# Side-chain replacements in a minibinder against YobS

The target was YobS, an uncharacterized HTH-type transcriptional regulator from Bacillus subtilis.

Target sequence: MSPRIGLTQKMIVDAAAEIADQEGVNGVSLAALSKKMNVRPPSLYNHINGLQAIRAELAVRGLTKLFDQMADSVTERKGDSAMLSLAHAYVDFAIENPGYYEAALLKVHDKRTEIVSDQIVCLVTKLLIENGYASEKTAIHATRGLRSLLHGFTVLIAKEAFEREEDILESLSFSIRTFLSGLLINNKNIM

Starting binder sequence: MEFDPQEFMNAIADFFREHQPAFDKLMDASPEAEALFDELLPLVEAFDEALDELDLENDDDYYYW

The two are predicted to dock like this:
């Protein structure tokens, strides 16, 4: 009994994401993909132009998934609630999709990553300005601070570095609230 | 002729794509051909990575967040 559906680019990229989830992005190779998908390596070239093209597709999909989860998390929310929801969505995405998260951090030659990255920056800066945490002069700096906190929590969670009994998500919320309070003080002062 | 790393990798991919049935037939018939291809593929991947690194050195990163 033969399936009618042949090998597709989507199937290759999905398999690459699974490898990345288990072994990291550096574990993604054409040999590893061929073994996982039970095809010969030349068959992959019918659908992709090489390993770097696969990494670019992972990056685009990772950034797109990250953006979608962040944008959804802030729907009909304001102030601290929107920022906390966005922060938790970021960390949840990264923990649930470690391969795509690592791929979203790749520097790749693909204009689509520039477009989605700009969408993420615009989402966060707009929220920060609209809710009084930043001005147009400070929004990028505030966004960088927020991203650094979220990435730090993500990495430490993934490495199981938080060994004490305190709830990690409570620590995340505490850190985000503290950061936002600092932003409010700075934004009310003449900067 | 001006060297374009992306066009070069596309040409390599096109070569494998255009000749895939011949590669399949050859590998079915010859263990030596299969072993040779297994040695070739990592070299192509290493070359792909090196070319990609050269492209990234000329990239404007202003758009990554």
């Amino acid at each position: 009994m033969s399936p009618r559906i042949g090998l597709t680019q989507k199937m290759i990229v999905d398999a690459a994401a699974e490898i990345a989830d288990q072994e990291g992005v550096n574990g993604v190779s054409l040999a590893a993909l061929s073994k996982k998908m039970n095809v010969r390596p030349p068959s992959l070239y019918n659908h992709i132009n090489g390993l770097q093209a696969i990494r670019a597709e992972l990056a685009v999909r990772g950034l797109t998934k990250l953006f979608d989860q962040m944008a959804d998390s802030v729907t009909e929310r304001k102030g601290d609630s929107a920022m906390l929801s966005l922060a938790h969505a970021y960390v949840d995405f990264a923990i649930e999709n470690p391969g795509y998260y690592e791929a979203a951090l790749l520097k790749v030659h693909d204009k689509r990553t520039e477009i989605v990255s700009d969408q993420i920056v615009c989402l966060v800066t707009k929220l920060l300005i609209e809710n009084g945490y930043a001005s147009e002069k400070t929004a990028i700096h505030a966004t960088r601070g927020l991203r650094s906190l979220l990435h730090g929590f993500t990495v430490l969670i993934a490495k199981e570095a938080f060994e004490r009994e305190e709830d990690i998500l409570e620590s995340l919320s505490f850190s985000i609230r503290t950061f936002l309070s600092g932003l409010l003080i700075n934004n009310k002062n003449i900067m | 002729m001006e060297f374009d790393p992306q066009e070069f990798m596309n040409a390599i991919a096109d070569f494998f794509r255009e000749h895939q049935p011949a590669f399949d037939k050859l590998m079915d018939a010859s263990p030596e051909a299969e072993a040779l291809f297994d040695e070739l593929l990592p070299l192509v991947e290493a070359f792909d990575e090196a070319l990609d690194e050269l492209d990234l050195e000329n990239d404007d990163d202003y758009y990554y967040w």

All structures and binding effects described here were predicted by computation, and none was measured experimentally.

## D52N/L56I

Predicted binding was unchanged by D52N/L56I and remained poor. The replacements removed a charge and reshaped an aliphatic side chain in binder helix 2, but neither the mutant nor the starting design could be placed reliably on the target. The starting design remained the reference.

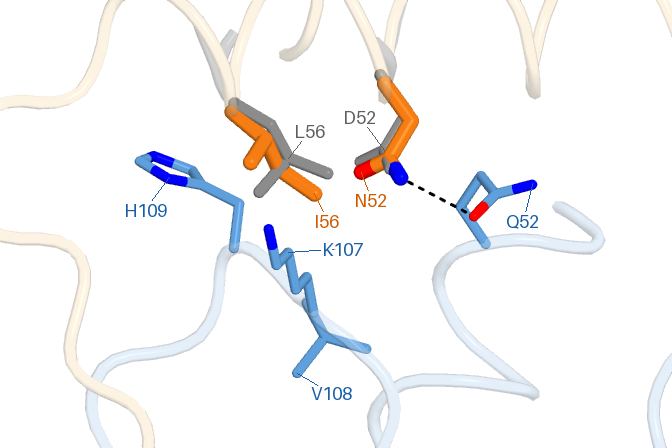
D52N/L56I near target Gln52, Lys107, Val108 and His109, with old side chains in gray, new ones in orange and target residues in blue. Each close-up shows one of several predicted models, with close polar atoms joined by dashes; the text goes by what most predictions agree on, which may be fewer bonds.

## E49T/D52Y/L56S

E49T/D52Y/L56S made little difference to the modelled interaction. Helix 2 lost acidic groups, gained an aromatic ring and exchanged a leucine for a small polar residue, yet its position on the target stayed uncertain.

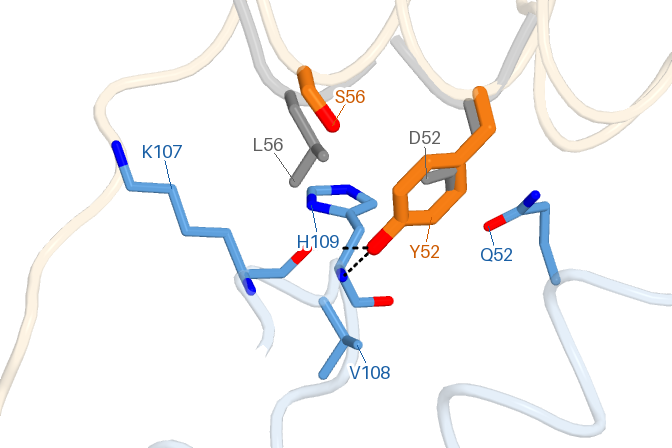
D52Y/L56S beside target Gln52, Lys107, Val108 and His109.

## D55A/L56I/W65Y

D55A/L56I/W65Y was computed to be favorable and became the reference. A defined complex emerged, in which binder Ala55 lay against target His109 and binder Ile56 against the target loop of Lys107, Val108 and His109. The binder's terminal Tyr65 met target Ser117 and Val121, and its backbone hydrogen-bonded to target Arg147. Removing the charge at position 55 may have eased the approach to that loop, although no replacement was tested alone.

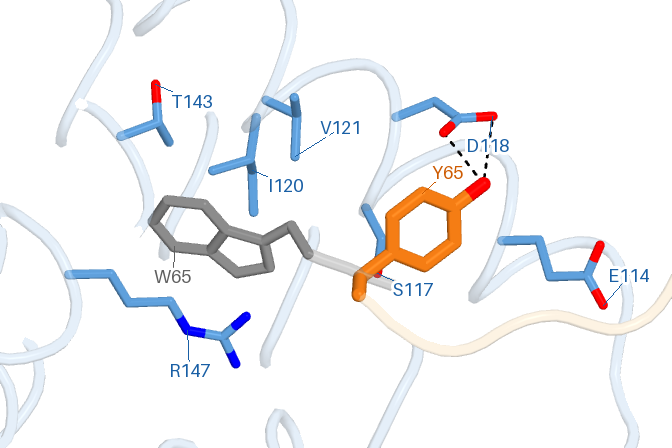
W65Y among target Ser117, Ile120, Val121 and Arg147.

## M9F/Q20I/D24W

The modelled interaction got weaker with M9F/Q20I/D24W in helix 1. In the reference, binder Gln20 hydrogen-bonded to target Ser43 and Asn46, the backbone of binder Asp24 bonded to target Arg40, and binder Met9 only grazed target Asn49. The mutant had no dependable placement, perhaps because this largely polar surface could not accommodate the added hydrophobic bulk.

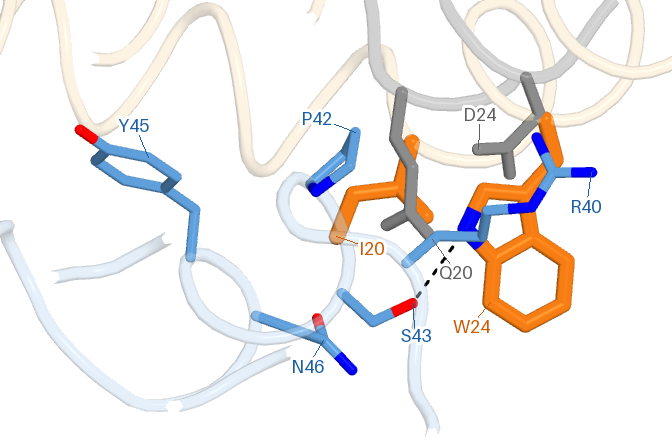
Q20I/D24W facing target Arg40, Pro42, Ser43 and Asn46.

## N10Q/D52N

N10Q/D52N was predicted to be tolerated, without benefit, and was not kept. The longer amide at binder position 10 preserved the hydrogen bond to target Asn49. Binder Asn52 bonded to the target backbone at Lys107 as well as His109, but losses elsewhere, including binder Arg17's packing against target Tyr45, may have offset this.

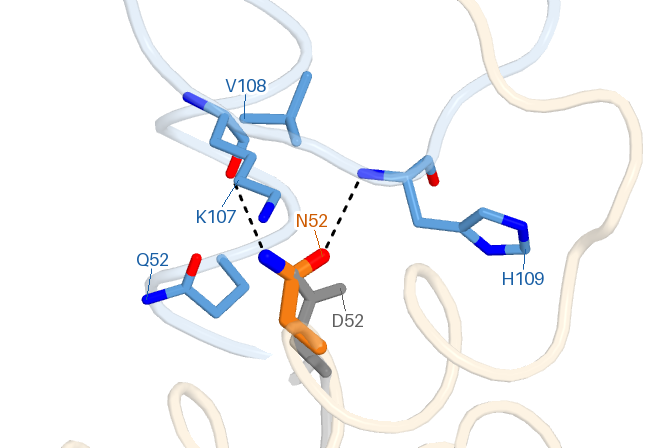
D52N with target Gln52, Lys107 and His109.

## I56H/Y63H

Predicted binding was reduced by I56H/Y63H. Binder Ile56 had rested along target residues 107 to 109, and binder Tyr63 had hydrogen-bonded to target Asp118. Histidine is more polar than isoleucine and shorter than tyrosine, and either difference might explain why the complex became uncertain.

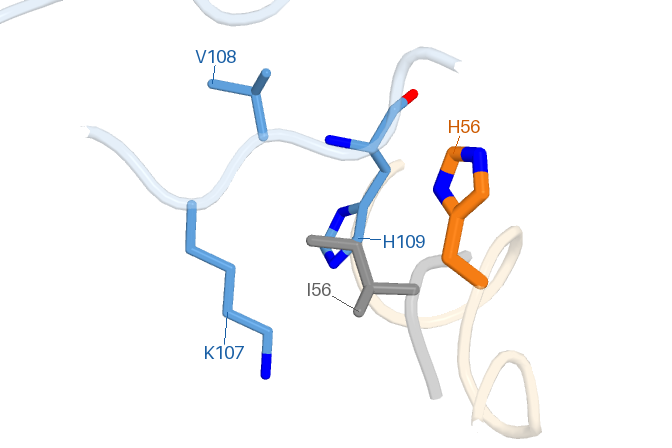
I56H next to target Lys107, Val108 and His109.

## Q20L/F37M

Q20L/F37M was computed to be neutral, and the reference stood. Binder Leu20 still touched target Pro42 but could not hydrogen-bond to target Ser43 or Asn46. Binder Met37 also retained target Pro42 while losing Pro41. A new salt bridge between binder Asp24 and target Arg40 may have compensated.

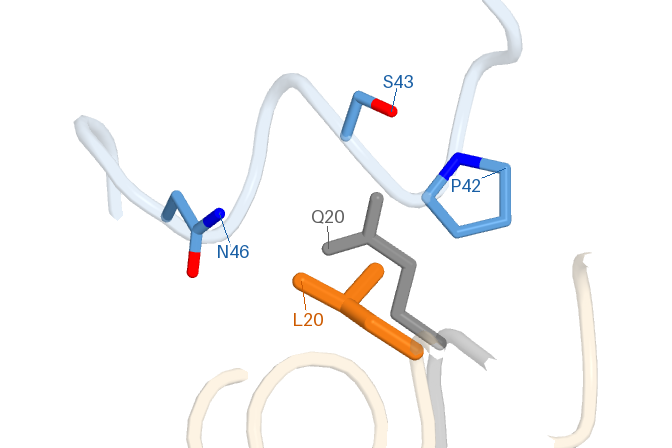
Q20L alongside target Pro42, Ser43 and Asn46.

## A13S/A55D

A13S/A55D was expected to hurt binding. Binder Ala13 had sat against target Tyr45 and Asn49, and binder Ala55 against target His109, whereas the mutant found no clear binding mode. A hydroxyl or carboxylate may be costly to strip of water at such close contacts, although the two effects were not separated.

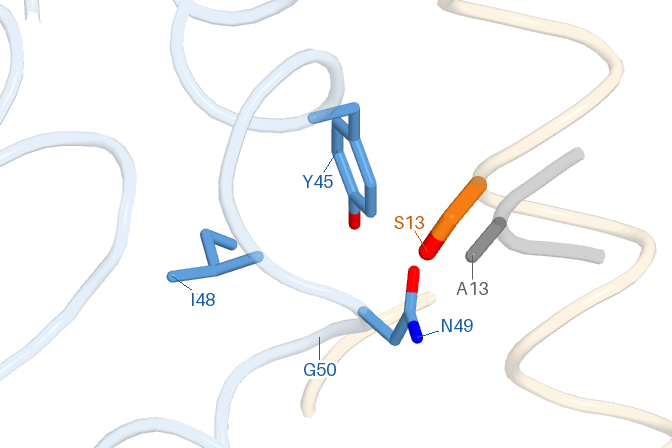
A13S near target Tyr45, Ile48, Asn49 and Gly50.

## R17S/D28W/Y65K

R17S/D28W/Y65K was predicted to be damaging. Binder Arg17 had hydrogen-bonded to target Asn49 and the target Tyr45 backbone, binder Asp28 had formed a salt bridge with target Arg40, and binder Tyr65 had covered target Ser117 and Val121. Serine lacks arginine's reach, tryptophan is uncharged and lysine has no ring, so any of them could have unsettled the complex, which was no longer well defined.

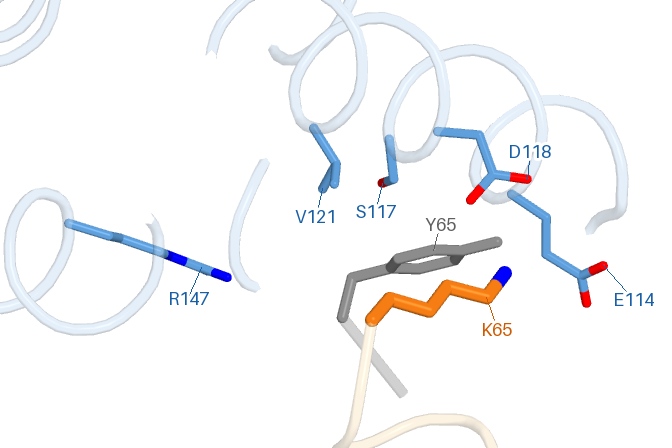
Y65K with target Ser117, Asp118, Val121 and Arg147.

## M9A/D24W/D52L

M9A/D24W/D52L weakened the modelled interaction, and no reliable arrangement remained. Binder Met9 had been peripheral, but binder Asp52 had hydrogen-bonded to the backbone of target His109, which a leucine side chain cannot do. Tryptophan at binder position 24, near target Arg40, was another plausible cause, having appeared in an earlier unfavorable mutant.

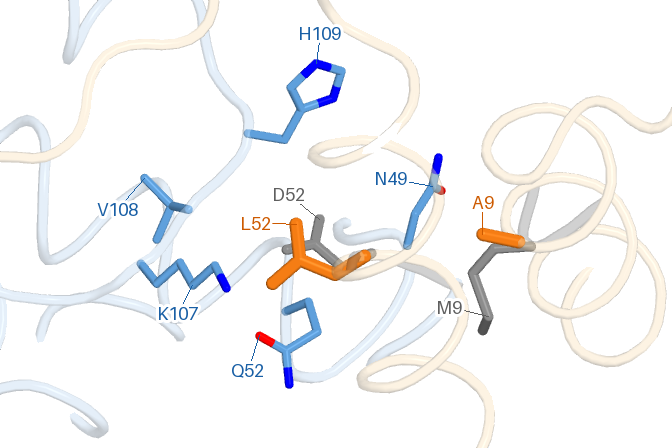
M9A/D52L beside target Asn49, Gln52 and His109.

## D48E/D52N

Predicted binding was slightly improved by D48E/D52N, which was carried forward. The longer binder Glu48 reached target Tyr45 with a hydrogen bond and kept its bond to the target Leu51 backbone, while releasing target Gln52. Binder Asn52, whose amide can donate hydrogen bonds, engaged target Gln52 and the backbone of target Lys107 and His109. The earlier neutral mutant containing D52N hinted that Glu48 contributed, without proving it.

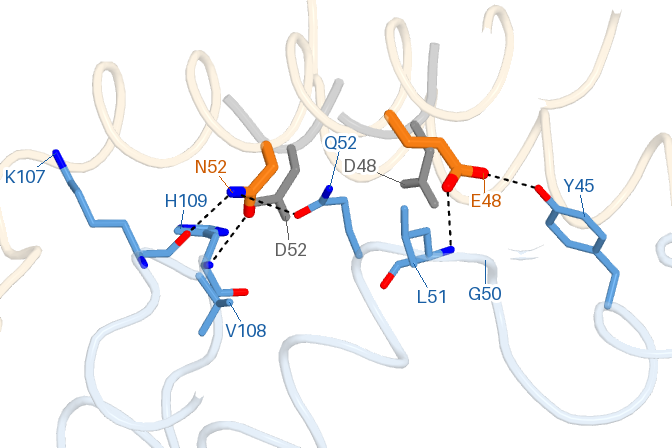
D48E/D52N among target Tyr45, Leu51, Gln52, Lys107 and His109.

## F16I/Q20A

F16I/Q20A left predicted binding essentially unchanged and was not retained. Binder Ile16 maintained contact with target Tyr45 and added Pro42. Binder Ala20 stayed against target Pro42 without glutamine's hydrogen bonds, again suggesting that these were dispensable.

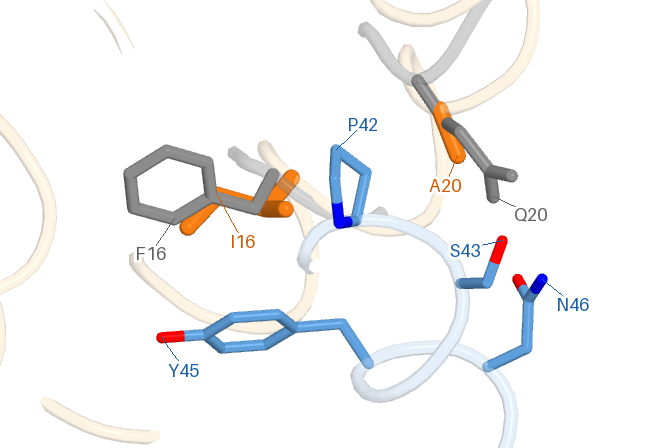
F16I/Q20A facing target Pro42, Ser43, Tyr45 and Asn46.

## I56L/Y65W

I56L/Y65W, which restored two starting residues, was predicted to be tolerated but did not displace the reference. Binder Leu56 kept target Lys107 and His109 and lost Val108. Binder Trp65 occupied the same patch as tyrosine and extended to target Tyr90. By inference, D55A was the likeliest source of the earlier gain from D55A/L56I/W65Y.

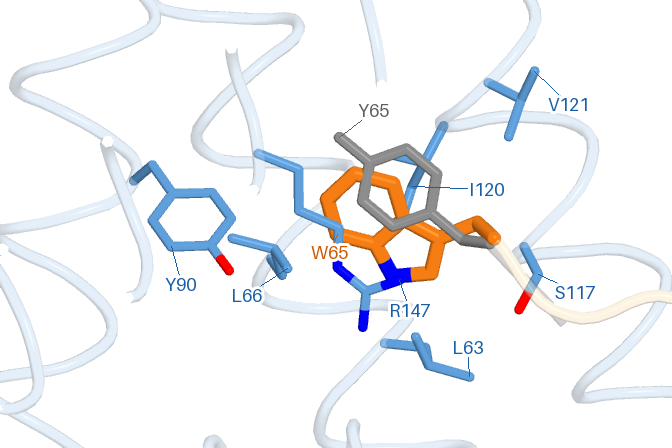
Y65W amid target Tyr90, Ser117, Ile120, Val121 and Arg147.

## L26A/F47L

The modelled interaction got stronger with L26A/F47L, and this mutant became the reference. Neither binder position, in helix 1 and helix 2 respectively, touched the target consistently before or after, so the contacts did not explain the gain. The smaller side chains may have altered how the helices fitted together.

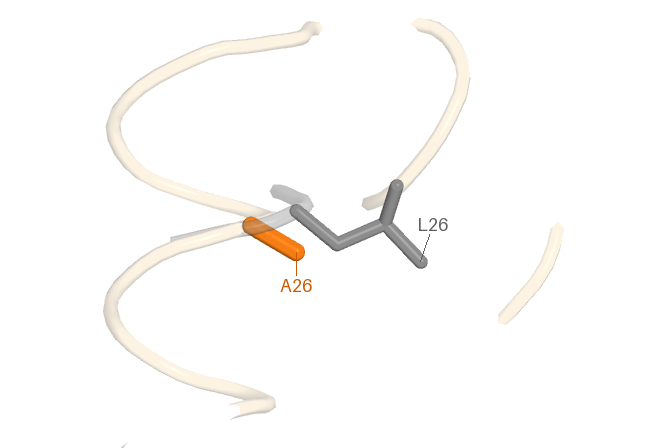
L26A, with no target residue near enough to be shown.

## Q6N/M9N

Q6N/M9N was computed to be unfavorable. Binder position 6 lost its faint contact with target His109. Binder Met9 had by now settled against target Gln52, whereas the shorter, polar Asn9 only brushed target Asn49 and Gln52. Despite some new contacts, binder Phe23, Leu41 and Glu48 lost interactions with target Pro42, Ala31 and Tyr45, respectively, suggesting a wider shift in fit.

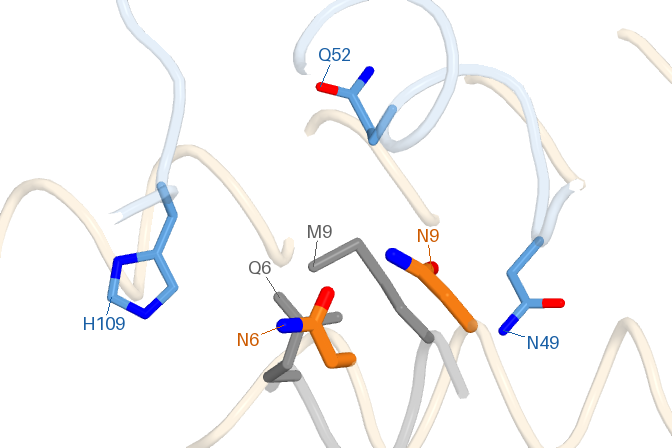
Q6N/M9N near target Asn49, Gln52 and His109.

## E45S/E49M/A55Y

Predicted binding was greatly reduced by E45S/E49M/A55Y, and the binder could no longer be positioned reliably. Binder Glu45 had lain against target Ser29, Leu30 and Leu51 and hydrogen-bonded to the Leu30 backbone, probably beyond serine's reach. Tyrosine at binder position 55 may also have crowded target His109. Binder Glu49 had made only marginal contact with target Gln52.

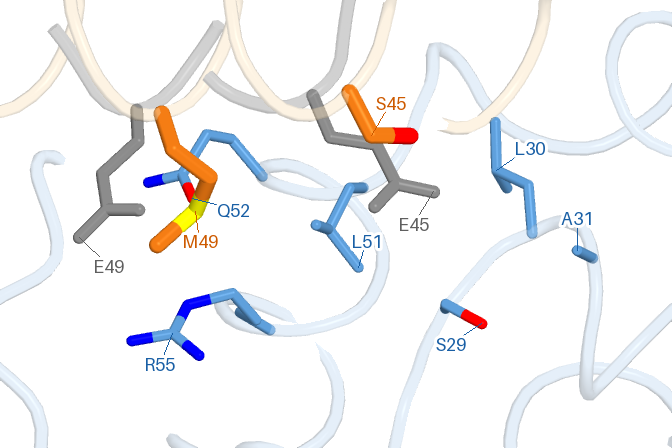
E45S/E49M with target Ser29, Leu30, Leu51 and Gln52.

## Q20A/D24N/E49Q

Q20A/D24N/E49Q was predicted to be advantageous and was adopted. Binder Ala20 kept only its contact with target Pro42, while binder Asn24 took over hydrogen bonding to target Ser43. Asn24 still touched target Arg40 but lost aspartate's salt bridge, and binder Glu34 formed one instead. Binder Gln49 turned a glancing contact with target Gln52 into a hydrogen bond. The gain plausibly reflected this joint rearrangement of polar partners.

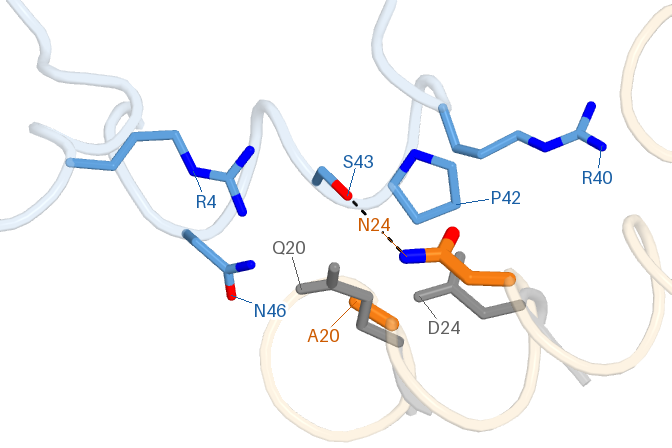
Q20A/D24N beside target Arg40, Pro42, Ser43 and Asn46.

## Q20A/D24N/L26A/F47L/D48E/E49Q/D52N/D55A/L56I/W65Y

These accumulated replacements gave the best design overall. Its predicted binding was far better than that of the starting design, although the interface was modelled with only moderate confidence.

Final binder sequence: MEFDPQEFMNAIADFFREHAPAFNKAMDASPEAEALFDELLPLVEALEQALNELAIENDDDYYYY

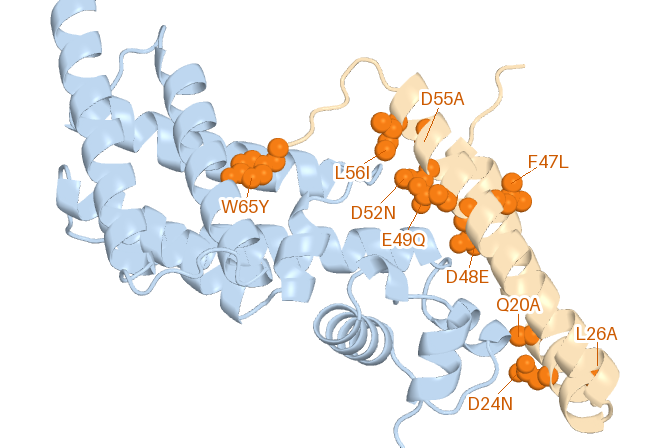
The final complex, with the target in pale blue, the binder in pale orange and side chains that differ from the start as orange spheres.

In binder helix 1, the predictions favored nonpolar residues over target Pro42 and Tyr45 (binder Ala13, Phe16, Ala20, Phe23 and Met27), with binder Met9 against target Gln52 and the long binder Arg17 bonding to target Tyr45 and Asn49. Acidic binder Asp28 and, from helix 2, Glu34 paired with target Arg40.

Further along helix 2, they favored hydrophobic binder Phe37 and Leu41 around target Pro41, glutamates at 45 and 48 to reach the target backbone, and amides at 49 and 52 beside target Gln52. The target loop around His109 was best matched by alanine at binder position 55 and isoleucine or leucine at 56, and the patch around target Val121 by tyrosine or tryptophan at 65. Smaller residues at the noncontacting binder positions 26 and 47 were favored as a pair.

The predictions argued against binders with tryptophan at 24, aspartate or tyrosine at 55, polar replacements at 9, 13 or 56, lysine at 65, or loss of the polar contacts at 17, 28, 45 and 52. Each of these cautions rested on mutants with several replacements, so the individual liabilities remained inferences.